The target is a phosphohistidine phosphatase from Lewinellaceae.

Target sequence: MKQVYFVRHAKSSWADPNLKDHDRPLNSRGKRDAPDMAARLAKSGLKVDGILTSSAKRTRQTAKVFAEAFGLGKDRILKEKQLYHAGPRTIEKCVRQLPDDWNTVLVFGHNPGYTEVANHLRNDDYIGNVPTCGIVGSELKVKKWSDWEMARAQRSAYYYPKQKK

Starting binder sequence: MDPFDEEDEELIEAFEELKKVYLRRAQRAGVDPQELDDFMEDATQAFLAALMRRARRRRRRRR

Predicted starting complex, target first:
């Protein structure tokens, strides 16, 4: 069983107009939402083996909060530049390259690609927009990540800020 | 669908400059920082969605 939780980065700051998009950090709301959402996911009893994150500062900051919540060290966090504003095909390619001894992984990235992922997974319920720090869970019975396919994976969970607990 | 062509890259650069100009003017005008963050995020997402649709149309025509 391979599980992937797609996490859109928490809300970012536009306070500095001279920063490149890649370098924009979380804003105060994002710094509040990230630990709240990490705690919600941890309460589900999920065991996380590793983290894959886009190289953008906002995704790395979000991923660090989740890593702390799940007790993951730096050796369990992989950065992948190709996830920066990636579409579904590239996201799938990155997932297929994950270490096979990892069975449950959090993958941090961006919209609109992540909203597309939510609807490309097998599902019964259309999601119009995955908000910042929204979490889309998926599962597929395969032994190797190279056998993972988005169209075959079942959407298993959906969490987002402001959702009633 | 992830590779952007030369015209897409020019649009990305133009949009980056447009965002800078607007952001500086909105800050000078005293736009609420949280509202500004929400607007800029939404605008960037809409722009990227349009570029992705453009890229998908190119792939369909190539086939």
């Amino acid at each position: 069983m391979k599980q992937v939780y797609f996490v859109r980065h928490a809300k970012s700051s536009w306070a500095d107009p001279n920063l490149k998009d890649h370098d924009r950090p979380l804003n105060s709301r994002g710094k509040r939402d990230a630990p709240d959402m990490a705690a919600r996911l941890a309460k589900s009893g999920l065991k996380v083996d590793g983290i894959l994150t886009s190289s953008a500062k906002r995704t790395r900051q979000t991923a660090k909060v989740f890593a702390e919540a799940f007790g993951l060290g730096k050796d369990r966090i992989l950065k992948e530049k190709q996830l920066y504003h990636a579409g579904p095909r590239t996201i799938e390619k990155c997932v297929r390259q994950l270490p096979d001894d990892w069975n449950t992984v959090l993958v941090f990235g961006h919209n609109p690609g992540y909203t597309e992922v939510a609807n490309h997974l097998r599902n019964d319920d259309y999601i119009g927009n995955v908000p910042t720090c929204g979490i889309v869970g998926s599962e597929l019975k395969v032994k190797k990540w190279s056998d993972w396919e988005m169209a075959r994976a079942q959407r298993s969970a959906y969490y987002y800020p402001k959702q009633k607990k | 669908m992830d590779p952007f062509d030369e015209e897409d890259e020019e649009l990305i650069e133009a949009f980056e400059e447009l965002k800078k100009v607007y952001l500086r003017r909105a800050q000078r005008a005293g736009v609420d920082p949280q509202e500004l963050d929400d607007f800029m995020e939404d605008a960037t997402q809409a722009f990227l969605a349009a570029l992705m649709r453009r890229a998908r149309r190119r792939r369909r025509r190539r086939r």

All structures and binding outcomes described here were computed, and none was measured.

The first round changed the binder's Asp37 to Ser and Glu41 to Tyr, and was predicted to impair binding severely. In the parent, the best design so far, both acids sat on helix 2. Asp37 packed against target Ser13 and Trp14 and hydrogen-bonded to the Trp14 backbone and Asn27, while Glu41 formed a salt bridge with target Arg8. The variant had no reliable pose, perhaps because both charges were gone.

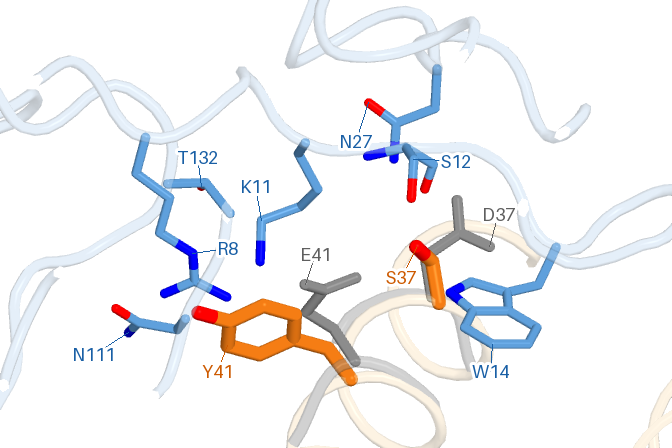
Glu41 to Tyr and Asp37 to Ser, overlaid on the parent's pose near target Arg8, Trp14 and Asn27, with old side chains gray, new ones orange and target residues blue. The close-ups each come from a single predicted structure, whose polar contacts are dashed; the text goes by what most predictions agree on, which may be fewer bonds.

Round two combined Lys20 to Ala, Arg24 to Lys and Glu41 to Gln. Predicted binding fell sharply, and the binder could not be placed with confidence. On helix 1, Lys20 had only grazed target Pro17, whereas Arg24 had rested on it and hydrogen-bonded to target Asn18. Gln kept the shape of Glu41 without its charge, a possible cause that this combination could not isolate.

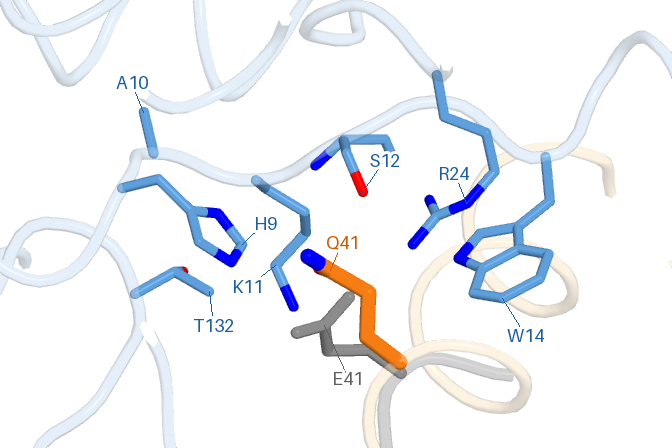
Glu41 to Gln, overlaid on the parent's pose near target His9, Ser12 and Trp14.

Asp38 to Leu and Arg59 to Leu, both on helix 2, were together predicted to impair binding greatly. The second change removed a positive charge near target Arg89, but the first gave up a salt bridge with target Lys11. No dependable pose remained, suggesting that any relief from repulsion was outweighed.

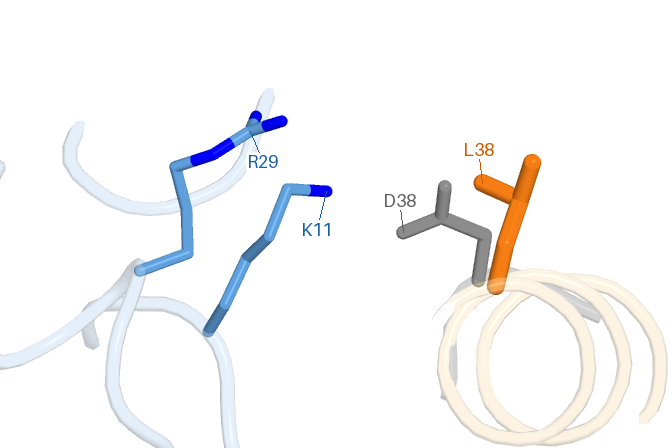
Asp38 to Leu, with target Lys11 and Arg29.

In round four, Glu16 to Arg, Lys20 to Phe and Glu41 to Val made predicted binding much worse. The two helix 1 residues had made only glancing contact with target Asp21 and Pro17, respectively. Val could not replace the salt bridge from Glu41, although with the pose unresolved, no single change could be blamed.

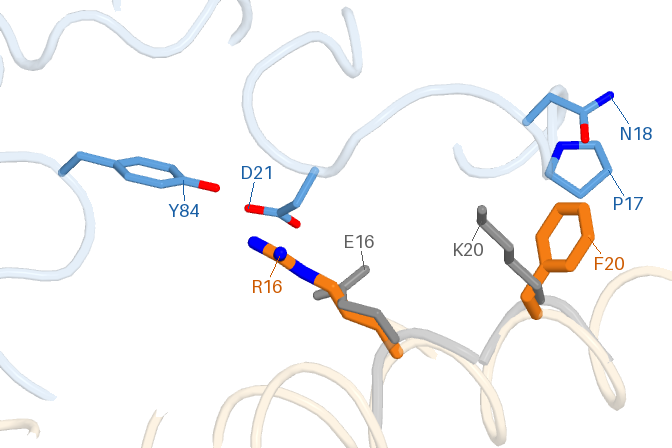
Glu16 to Arg and Lys20 to Phe, overlaid on the parent's pose near target Pro17 and Asp21.

Round five made three changes on helix 2, Gln34 to Asp, Asp37 to Leu and Gln45 to Ser, and was predicted to impair binding badly. Asp34 only brushed target Lys11 and Arg29. Leu37 packed against target Lys11 and Trp14 but lacked the hydrogen bonds of Asp. Gln45 had hydrogen-bonded to target Asn111 and Asn129 and lain against Pro112, whereas the shorter Ser hardly reached the surface. The binder shifted, giving Glu41 hydrogen bonds to target His9 and Ser12 but pulling binder Leu23 and Arg24 off their packing partners.

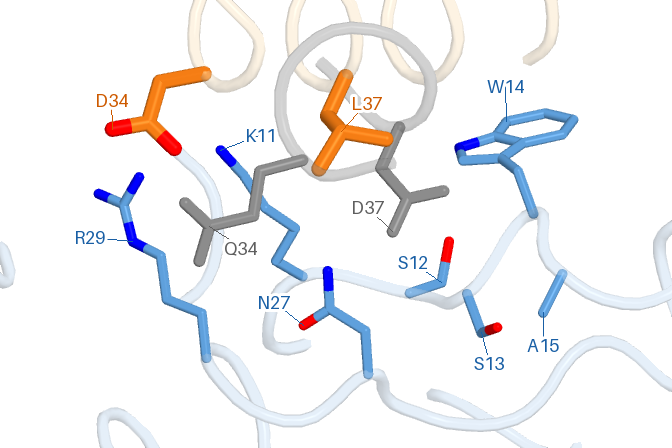
Asp37 to Leu and Gln34 to Asp, with target Lys11, Trp14, Asn27 and Arg29.

Glu16 to Met, tried alone in round six, was predicted to impair binding substantially. Glu16 had scarcely touched target Asp21, and Met found no stable partner. Elsewhere, binder Gln45 lost its packing against target Pro112. These small differences did not explain so large an effect.

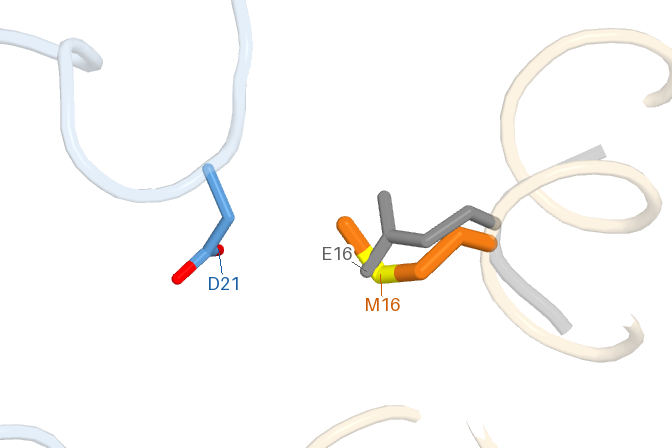
Glu16 to Met, with target Asp21.

With Arg24 to Phe, Asp37 to Ala and Arg56 to Met, round seven brought a steep drop in predicted binding. Nonpolar side chains replaced the binder's hydrogen-bonding groups at positions 24 and 37, and Met could not preserve the salt bridge from Arg56, on helix 2, to target Glu116. Losing polar anchors so far apart may explain why no credible pose emerged.

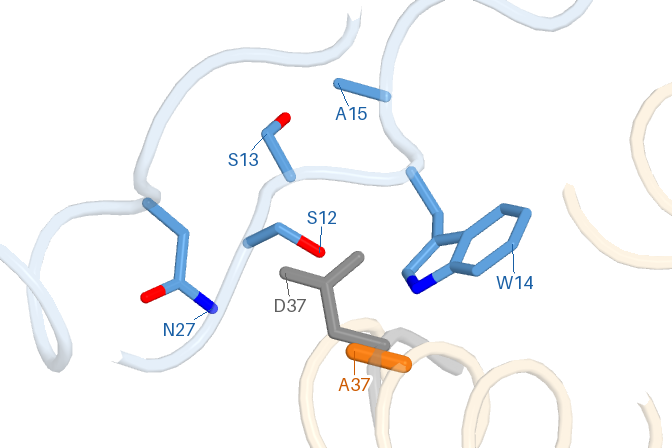
Asp37 to Ala, with target Ser13, Trp14 and Asn27.

Round eight introduced Leu23 to Glu, Gln45 to Arg and Arg56 to Gly, which were predicted to impair binding heavily. The pose was uncertain, and each change had a plausible cost. Glu put a charge where Leu23, on helix 1, had packed against target Trp14 and Pro17. Arg brought bulk and positive charge near target Arg8. Gly gave up the pairing with target Glu116 and tends to destabilize helices.

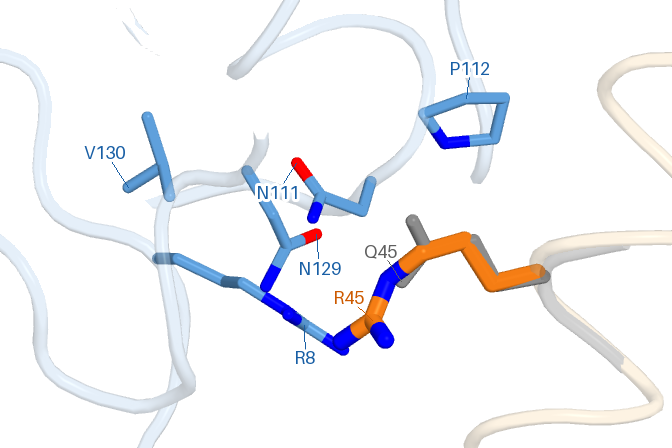
Gln45 to Arg, overlaid on the parent's pose near target Arg8, Asn111, Pro112 and Asn129.

Predicted binding was also far poorer in round nine, after Arg24 to Glu and Asp37 to Tyr. One reversed the binder's charge beside target Pro17 and Asn18. The other put a large ring where a small carboxylate had fitted against the Trp14 loop. Crowding was possible, but there was no trustworthy pose in which to check.

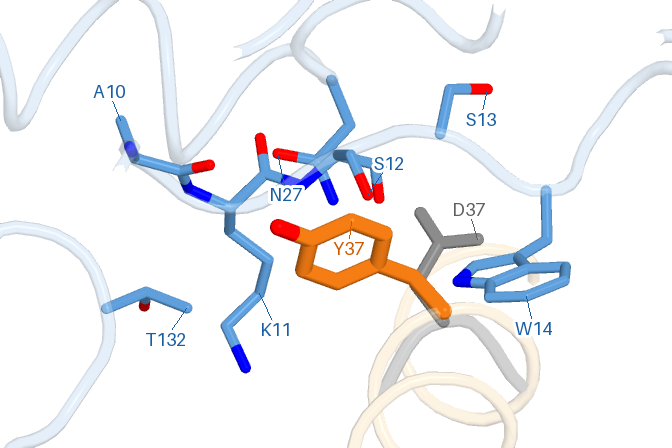
Asp37 to Tyr, overlaid on the parent's pose near target Ser13, Trp14 and Asn27.

Round ten tested Glu41 to Leu by itself, and it was predicted to impair binding severely. This one change removed the salt bridge with target Arg8 and left the binder without a defined pose. Since the variants carrying Tyr, Gln and Val had fared similarly, the negative charge appeared to be what this position needed.

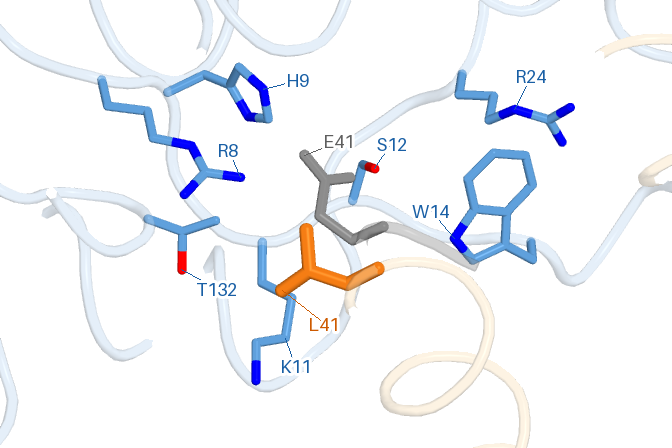
Glu41 to Leu, with target Arg8, His9 and Arg24.

Lys20 to Arg, Leu48 to Ile and Ala49 to Val, in round eleven, were predicted to impair binding greatly. Arg20 packed against target Pro17, while on helix 2 Ile48 still met target His85 and Pro112 and Val49 still met Pro112. Binder Lys19 gained a salt bridge with target Asp21, and binder Thr44 settled against Trp14. However, Asp37 lost its packing on target Ser13, and Gln45 its hydrogen bond to Asn129. The contacts gave no clear explanation, though Ile and Val, both branched near the backbone, may have suited the helix less well.

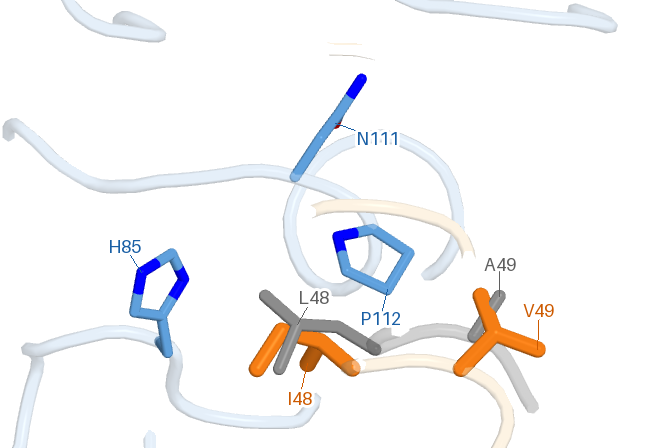
Leu48 to Ile and Ala49 to Val, with target His85, Asn111 and Pro112.

In round twelve, Asp2 to Ser, Asp37 to Tyr and Met40 to Asp weakened predicted binding drastically. Asp2, in the binder's opening loop, had barely reached target Arg89, but Asp37 and Met40 had both lain against target Trp14. A short, charged Asp is a poor substitute for Met against an aromatic ring, which may have contributed to the loss of a reliable pose.

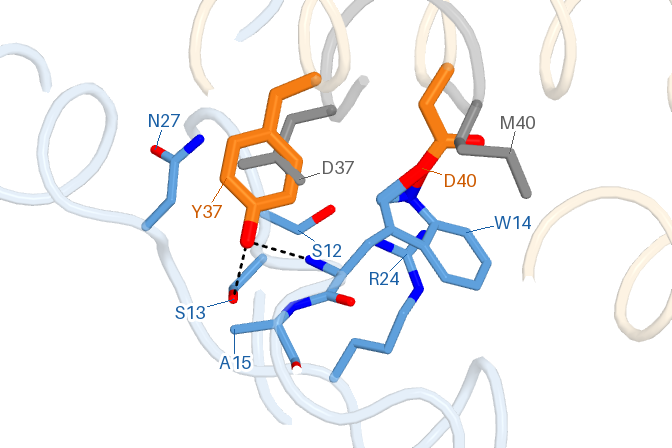
Asp37 to Tyr and Met40 to Asp, with target Ser13, Trp14 and Asn27.

Round thirteen paired Lys20 to Pro with Leu23 to Met and was predicted to impair binding sharply. The binder's position could not be established. Met kept the nonpolar character Leu had offered target Trp14 and Pro17, so Pro was the likelier cause: it lacks a backbone NH and could have distorted helix 1.

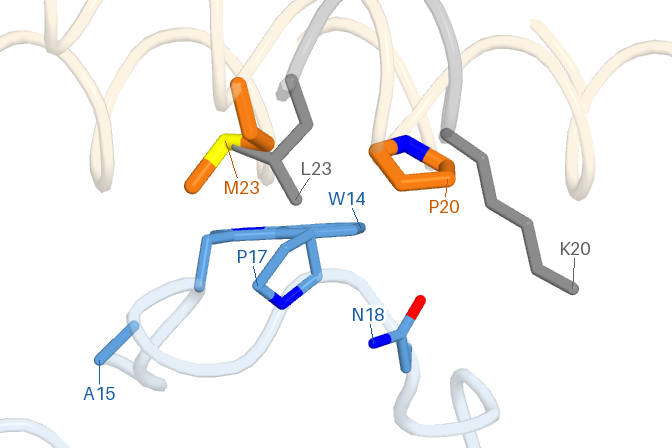
Lys20 to Pro and Leu23 to Met, with target Trp14 and Pro17.

Thr44 to Gln, the only change in round fourteen, was predicted to improve binding. From the middle of helix 2, Thr had just grazed target Trp14. The longer Gln packed against it and hydrogen-bonded to target Asp21, and binder Glu41 gained a salt bridge with target Arg24. Extra reach and a polar tip apparently suited a site with an aromatic ring beside an acid. This variant became the parent.

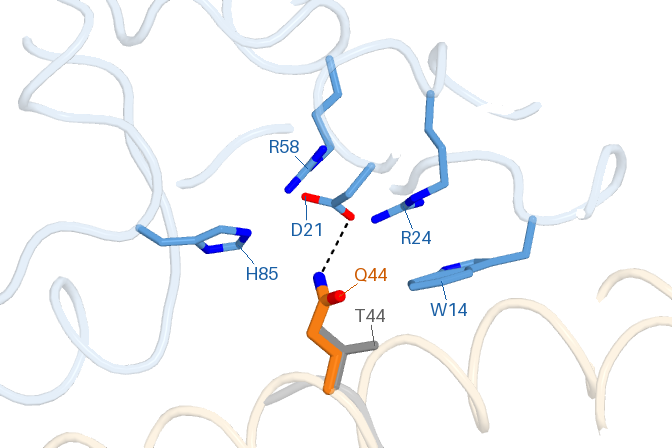
Thr44 to Gln, with target Trp14, Asp21 and Arg24.

Round fifteen added Pro3 to Asp and Gln34 to Asp, and predicted binding improved. Pro3 had lacked a steady partner, whereas Asp3 formed a salt bridge with target Arg89. Gln34 had skimmed target Ser28, whereas Asp34 engaged Arg29 through packing, a salt bridge and a hydrogen bond involving the backbone. Binder Asp38 also paired with that arginine. Both new acids thus met positive charges, though their shares of the gain were unknown. Asp34 had also appeared in round five, where its companion changes probably did the harm. Both changes were carried forward.

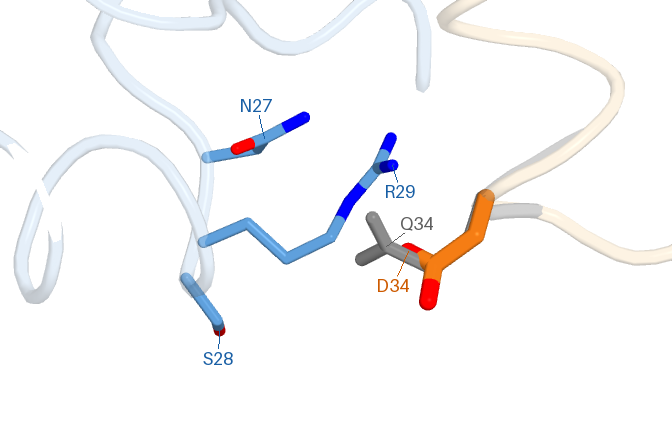
Gln34 to Asp, with target Asn27, Ser28 and Arg29.

Asp2 to Pro, Leu23 to Val and Met52 to Phe, in round sixteen, were predicted to improve binding. Pro2 traded a hydrogen bond with target Thr90 for packing against Gln82 and Thr90. Binder Asp3 left Arg89 and hydrogen-bonded to target Thr90 and the Gly87 backbone. Val23 kept target Pro17 but lost Trp14. On helix 2, Phe52 extended Met's contact with target Pro112 to Gly87, a surface plausibly suited to a flat ring. Binder Glu41 also gained a hydrogen bond to target Ser12. No change could be credited alone, and all three were kept.

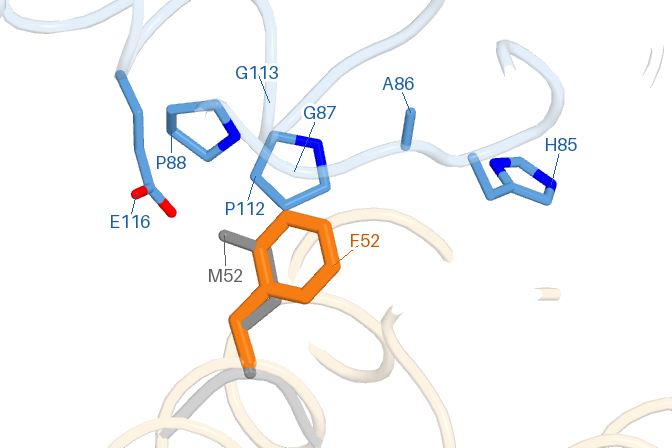
Met52 to Phe, with target Gly87 and Pro112.

This variant, carrying the changes of rounds fourteen to sixteen, was the best overall, with a confidently modelled interface and far better predicted binding than the starting design.

Final binder sequence: MPDFDEEDEELIEAFEELKKVYVRRAQRAGVDPDELDDFMEDAQQAFLAALFRRARRRRRRRR

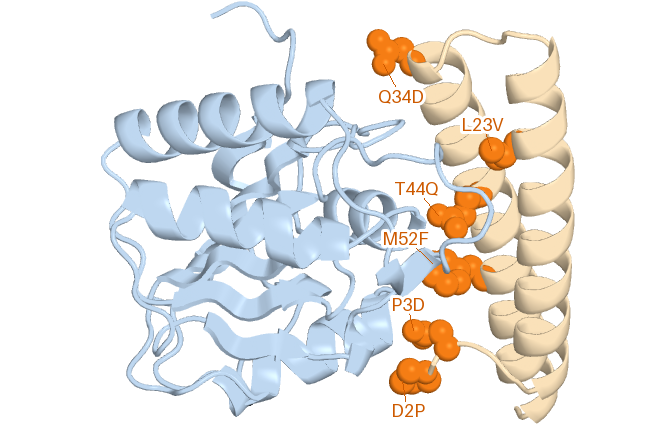
The final complex, with the target pale blue, the binder pale orange and side chains that differ from the start shown as orange spheres.

The predictions favored a binder whose helix 2 presented acids to the target's basic residues: Glu41 to Arg8 and Arg24, Asp38 to Lys11 and Arg29, and Asp34 to Arg29. Single changes gave the clearest support to Glu41, to Gln44 spanning target Trp14 and Asp21, and to keeping Glu16, which in the final model hydrogen-bonded to the target's Asp21 backbone. Binder Asp37 and Gln45 supplied hydrogen bonds, and Arg56 paired with target Glu116, though these were only ever changed in combination.

Nonpolar side chains were favored around the target's rings, with Met40 on Trp14, Val23 on Pro17, and Leu48, Ala49 and Phe52 around Pro112. Binder Arg24 held target Pro17 and Asn18, while Pro2 and Asp3 gripped the region around target Thr90. The predictions argued most directly against removing the charge at binder position 41 or putting Met at 16. More tentatively, they disfavored replacing Asp37 or Asp38, placing acids at 23 or 40, and introducing Pro, Gly or added branching near the backbone at helical positions 20, 56, and 48 and 49, respectively.